Mutating a nanobody against a DUF1801 domain-containing protein

The target is a DUF1801 domain-containing protein from the Terrabacteria group.

Target sequence: MAAPTTVDEYMAALPPERRAAVEHLRQTVRAAAPEATETISYLMPAFRTHGQFLVSFAAFKNHYSLFPASEAVIEALGEALTPYLAGKGTIRFPADTPIPTAIVTKIVKVRLAENEARAASEEVGERPRIPARTHPSEV

Starting nanobody, numbered sequentially along the chain: DVQLVESGGGLVQPGGSLRLSCAASESIFRHPFMAWYRQGPGEQRELVAVIANAGDTVYADSVKGRFTISRDNAKNMVYLLMSNLRPEDTAVYYCNRDPNAPWGQGTQVTVSS

All structures and binding outcomes here are computed predictions, and none comes from an experiment.

When leucines are introduced in place of Pro32 and Phe33 in the nanobody's CDR1, predicted binding improves. Pro32 has no stable contact, whereas Leu32 lies against target Phe67, Pro68 and Gly89 and forms a backbone hydrogen bond with Ser137. Leu33 keeps target Tyr42 and Phe67 but trades Met44 for His135. The pose shifts, and binder His31 reaches target Ser137. Credit belongs to the pair, and this variant becomes the template.

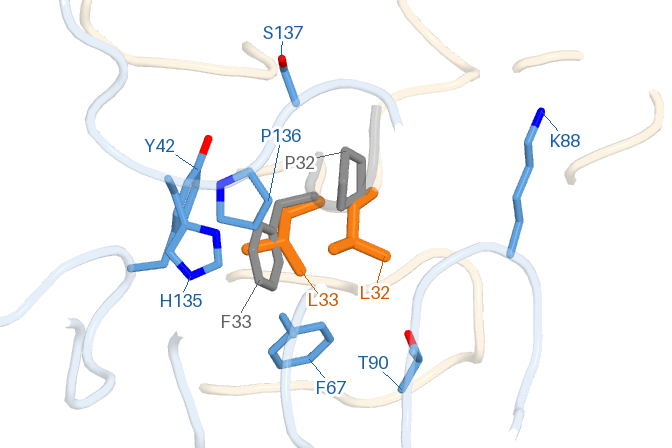
Leucines in place of Pro32 and Phe33 near target Tyr42, Phe67 and Ser137, with old side chains gray, new ones orange and target residues blue. The close-ups each come from a single predicted structure, whose polar contacts are dashed; only those that persist from model to model count as bonds in the text.

With phenylalanine in place of Leu33 and asparagine in place of Asp56, the result is a large predicted loss relative to the template. Phe33 regains its original contacts. In CDR2, Asp56 hydrogen bonds to target His63 and Ser65 and forms a salt bridge with Arg92. Neutral Asn56 bonds to His63 and Arg92 but gives up Ser65 and the charge pairing, a plausible cost, though Phe33 may contribute.

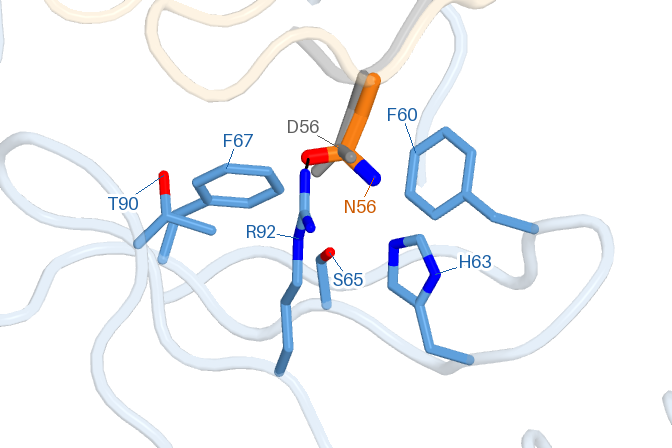
Asparagine in place of Asp56, with target His63, Ser65 and Arg92.

For serine in place of Arg30 plus tyrosine in place of Ala54, the binding outlook is strongly negative. Arg30 only grazes target Ser137, and Ser30 makes no lasting contact. Tyr54 keeps the backbone hydrogen bond to target Arg92 and the contact with Ala86, but swaps Thr90 for Gly87. The ring may be too bulky here, though neither mutation is isolated.

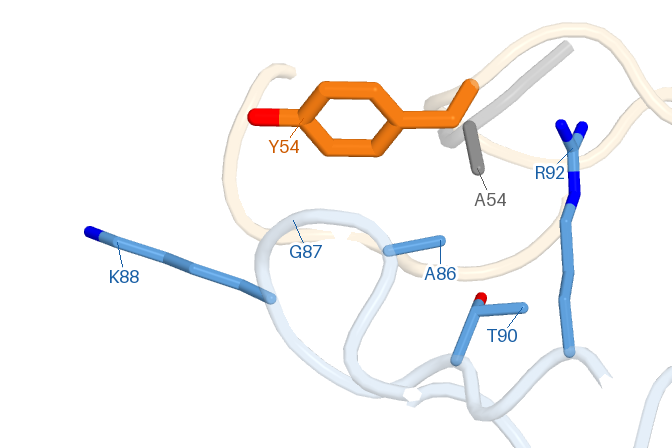
Tyrosine in place of Ala54, with target Ala86, Gly87, Thr90 and Arg92.

When phenylalanine goes in place of Leu32, predicted binding declines. The ring keeps target Phe67 and Pro68 and reaches Phe53, but loses Gly89 and the backbone bond to Ser137. Binder His31, Ala35 and Val58 each lose a contact too, suggesting that the larger side chain unsettles the surrounding fit.

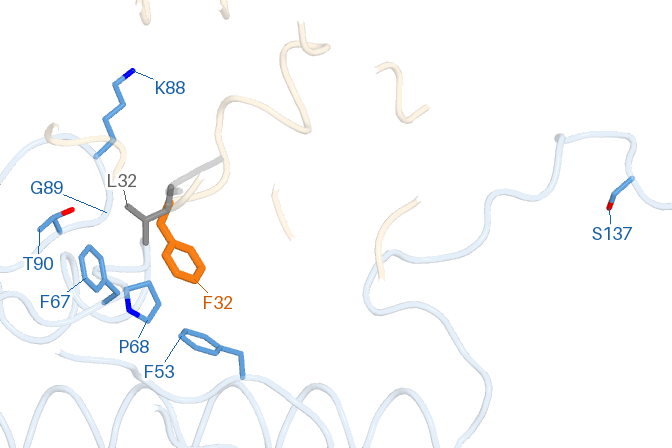
Phenylalanine in place of Leu32, with target Phe53, Phe67, Pro68 and Ser137.

Leucine in place of Ala35, together with tyrosine in place of Val50, gives a large loss in modelled binding. Both positions still touch target Tyr42, and Tyr50 adds Met44. However, binder Arg97 in CDR3 loses its backbone hydrogen bond to Tyr42, and Val58 loses target Met44. Enlarging two side chains around the same tyrosine probably crowds it.

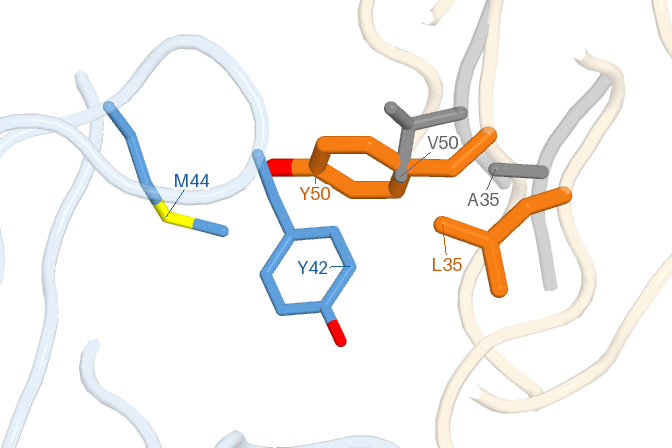
Leucine in place of Ala35 and tyrosine in place of Val50, with target Tyr42 and Met44.

With serine in place of Asn53 and proline in place of Val58, the outlook for binding is negative. Asn53 rests on target Lys88 and hydrogen bonds to its backbone, and the shorter serine does neither. Pro58 keeps valine's contacts with target Leu43, Met44 and Phe60. The missing bond is the visible cost, but proline could also strain the binder's backbone.

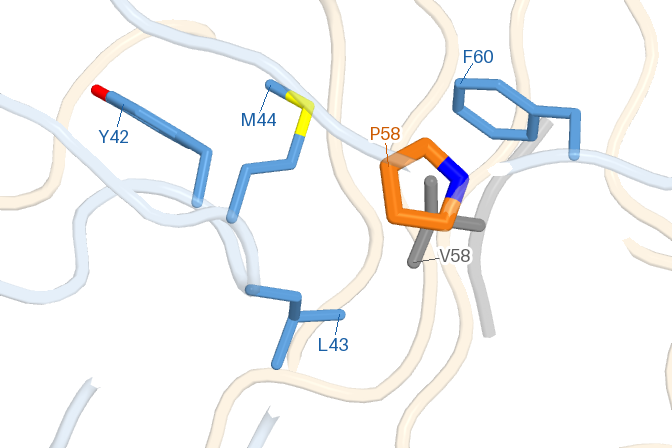
Proline in place of Val58, with target Leu43, Met44 and Phe60.

When proline is introduced in place of Thr57, predicted binding holds steady. Either residue only brushes target Phe60, so this side chain seems to contribute little. Binder Asp61 gains a contact with target Ala2 while His31 loses Ser137. The template keeps its threonine.

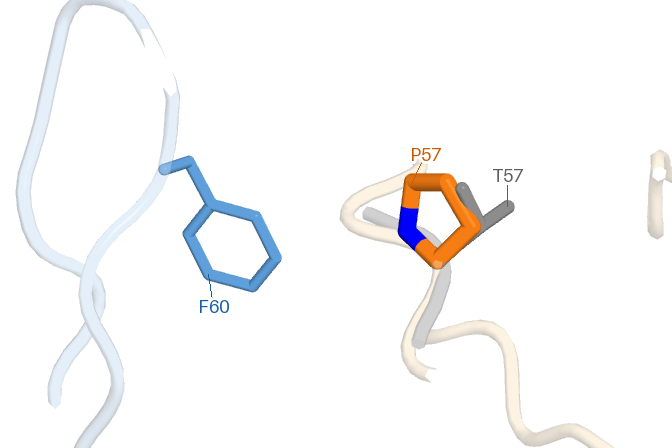
Proline in place of Thr57, beside target Phe60.

For phenylalanines in place of both Leu32 and Tyr59, the computed result is a large loss. Position 59 just skims target Leu43 either way. Phe32 touches target Phe53 and Pro68 but gives up Phe67, Gly89 and the Ser137 bond. The pose shifts, bringing binder Asp98 into a salt bridge with target Arg48 but binder Arg97 near the like-charged target Arg118. Phe32 is already unfavorable alone, and local contacts don't explain any extra cost from Phe59.

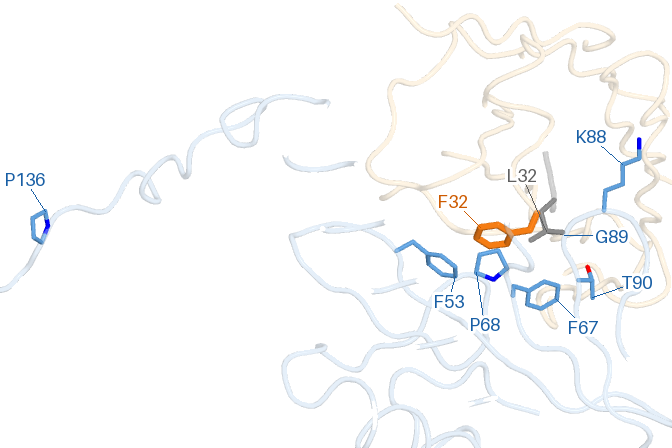
Phenylalanine in place of Leu32, with target Phe53, Phe67, Pro68 and Gly89.

Aspartate in place of Ala54 has a negative binding outlook. It forms a salt bridge with target Arg92 and keeps Thr90, but loses Ala86 and the backbone hydrogen bond to Arg92. Binder Asp56 already pairs with that arginine, so a second carboxylate may add too little to repay the lost fit.

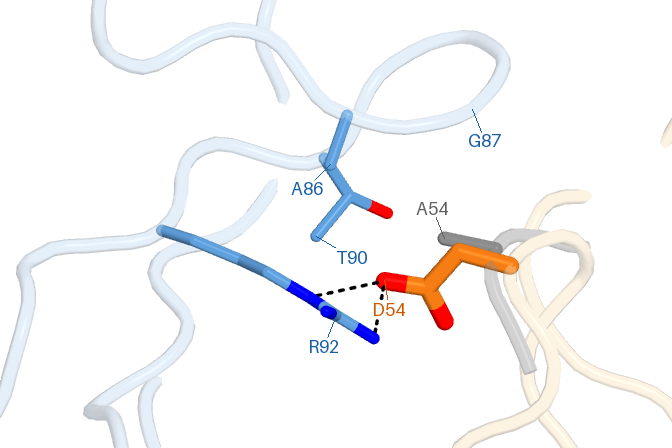
Aspartate in place of Ala54, with target Ala86, Thr90 and Arg92.

When tryptophan goes in place of Val58 and phenylalanine in place of Pro99, predicted binding falls sharply. Trp58 keeps target Leu43 and Phe60 and reaches Tyr10, but loses Met44. In CDR3, Pro99 sits against target Thr134, whereas Phe99 only grazes Ser41 and Tyr42. Either ring could be responsible, as neither reproduces the packing it replaces.

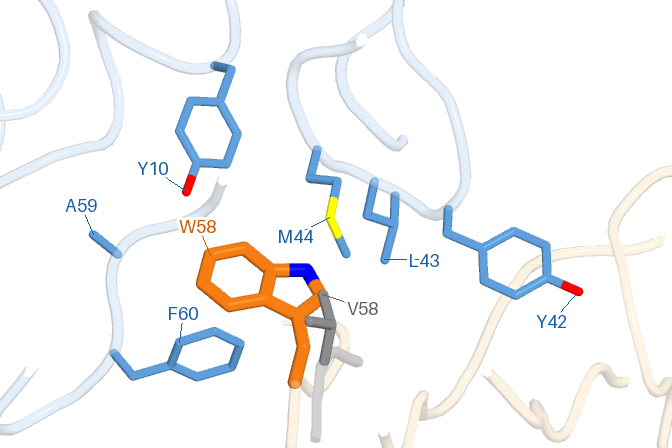
Tryptophan in place of Val58, with target Tyr10, Leu43, Met44 and Phe60.

Leucine in place of Ala52 gives a predicted gain over the template. Both residues contact target Phe67, and binder Leu32 actually loses target Pro68, so no new partner explains the result. The longer hydrophobic side chain may simply cover the aromatic ring more fully. Leu52 joins the template.

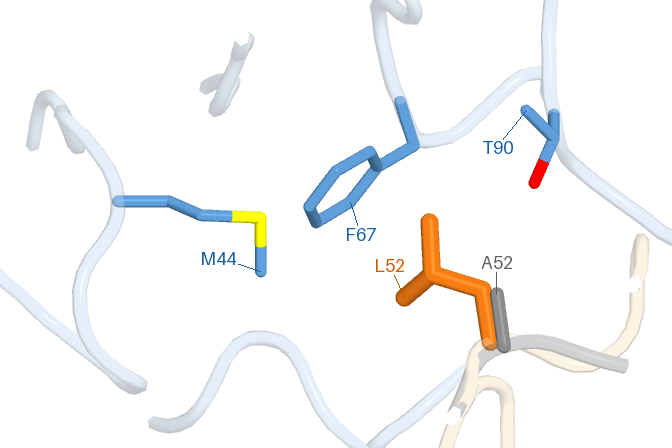
Leucine in place of Ala52, with target Met44, Phe67 and Thr90.

For arginine in place of Leu33 with methionine in place of Thr57, the binding outlook is negative. In the current template Leu33 touches target Tyr42 and Ser137, and arginine keeps only Tyr42. Binder Leu32 and Arg97 lose backbone bonds to target Ser137, and binder Asp98 loses target His135. Met57 remains marginal beside target Phe60, so the likelier cause is the arginine disturbing the hold on the target's C-terminal tail.

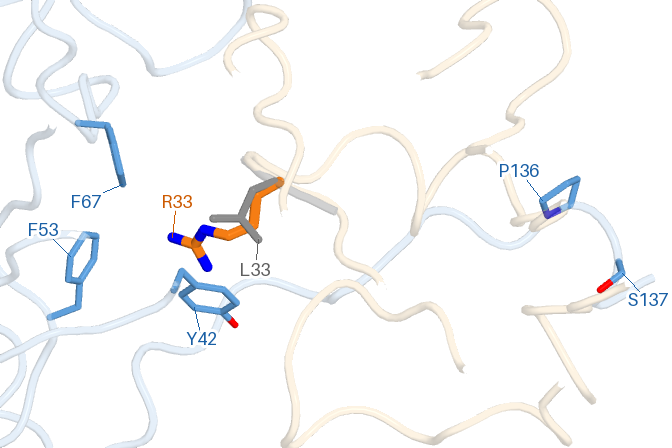
Arginine in place of Leu33, with target Tyr42, Pro136 and Ser137.

When tyrosine is introduced in place of Leu33 and glutamate in place of Ala54, modelled binding drops steeply. Tyr33 hydrogen bonds to target Tyr42 and trades Ser137 for Pro136. Glu54 hydrogen bonds to target Thr90 but loses the backbone bond to Arg92. The new bonds evidently don't compensate, and both positions may prefer something smaller.

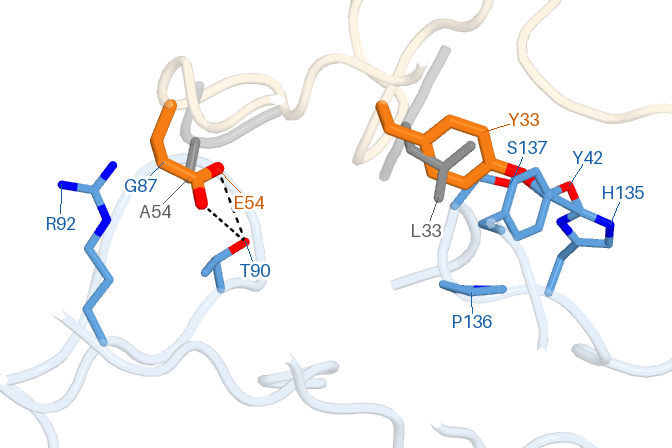
Tyrosine in place of Leu33 and glutamate in place of Ala54, with target Tyr42, Thr90, Arg92 and Pro136.

With tryptophan in place of His31 and serine in place of Ala54, the result is a gain in predicted binding. His31 touches target Ser137 and Glu138, while Trp31 has no persistent contact. Little Ser54 preserves alanine's contacts with target Ala86 and Thr90 and its backbone bond to Arg92. Binder Phe29 newly meets target Lys88, which may help, but the contacts don't reveal which mutation matters. Both go into the template.

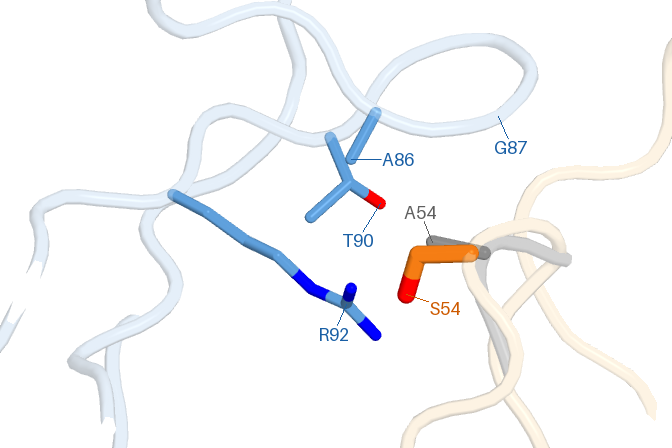
Serine in place of Ala54, with target Ala86, Thr90 and Arg92.

Lysine in place of Asp56 has a strongly negative binding outlook. The variant yields no reliable pose, so its contacts can't be read. It replaces the carboxylate that engages target His63, Ser65 and Arg92 with a positive charge, which the arginine would be expected to repel.

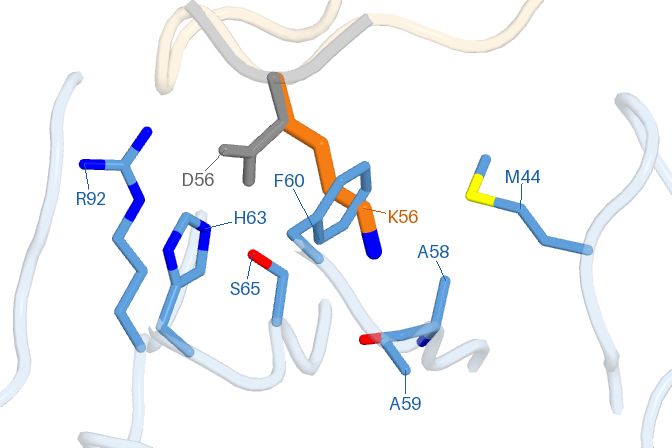
Lysine in place of Asp56, overlaid on the earlier pose, with target His63, Ser65 and Arg92.

When phenylalanine goes in place of Val58, predicted binding declines sharply. The ring retains target Leu43, Met44 and Phe60 and adds Ala58, so no lost contact accounts for the drop. Taken with the proline and tryptophan variants, this suggests that the patch favors valine's compact, branched shape.

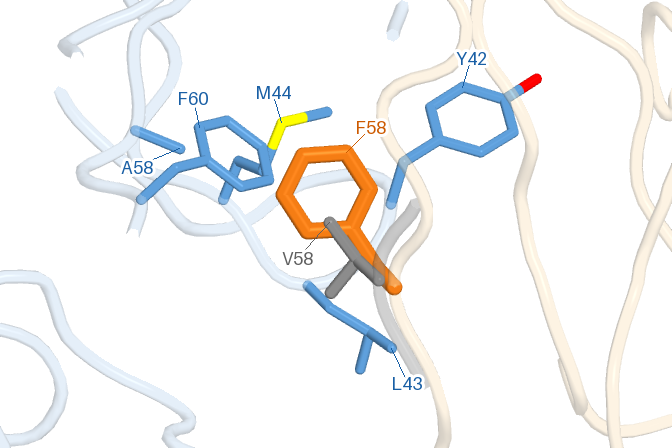
Phenylalanine in place of Val58, with target Leu43, Met44, Ala58 and Phe60.

For isoleucine in place of Leu52 and leucine in place of Ser54, the computed result is a large loss. Ile52 keeps target Phe67 and adds Met44, but Leu54 loses all of serine's contacts, and binder Phe29 and Asn53 stop packing against target Lys88. This fits the pattern of larger residues faring poorly at 54, although isoleucine may share the blame.

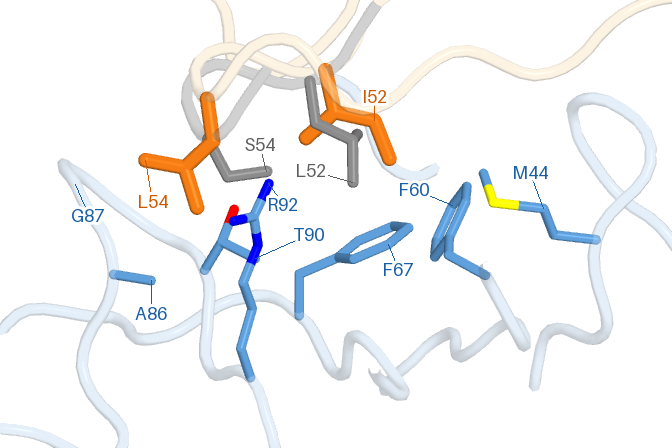
Isoleucine in place of Leu52 and leucine in place of Ser54, with target Met44, Phe67, Thr90 and Arg92.

The best design overall carries Trp31, Leu32, Leu33, Leu52 and Ser54. It is predicted to bind far better than the starting nanobody, with a confidently modelled interface.

Final sequence: DVQLVESGGGLVQPGGSLRLSCAASESIFRWLLMAWYRQGPGEQRELVAVILNSGDTVYADSVKGRFTISRDNAKNMVYLLMSNLRPEDTAVYYCNRDPNAPWGQGTQVTVSS

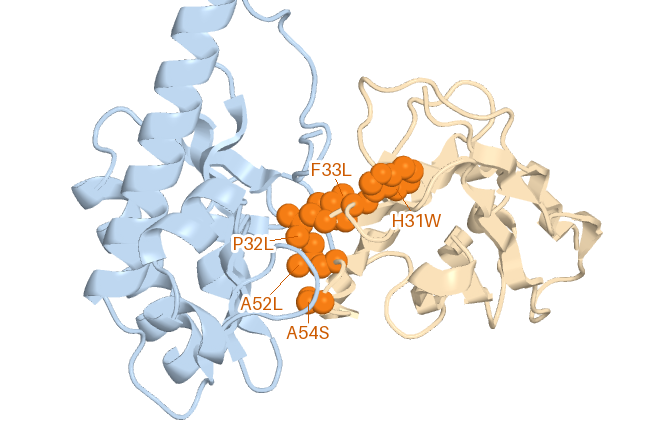
The final complex, with the target pale blue, the binder pale orange and the mutated side chains as orange spheres.

The predictions favor medium or small hydrophobic side chains against this target's nonpolar surface. Binder Leu32 and Leu52 cover target Phe67, while Leu33, Ala35, framework Leu47 and Val50 surround target Tyr42, which also bonds to the backbone of binder Arg97. Binder Val58 suits the patch formed by target Leu43, Met44 and Phe60.

On the polar side, they favor aspartate at binder position 56, facing target His63, Ser65 and Arg92, and a small neutral residue at 54, whose backbone can bond to that arginine. Binder Asn53 is worth keeping for its bond to target Lys88, though that evidence comes from a paired mutation.

The clearest things to avoid are aromatic rings at binder positions 32 and 58, and a positive charge at 56 or aspartate at 54. Paired mutations also argue against bulk at 54, aromatics or arginine at 33, and enlarging 35 and 50 together. Throughout, an added contact or hydrogen bond often fails to improve predicted binding, so the closeness of the existing fit appears to matter more.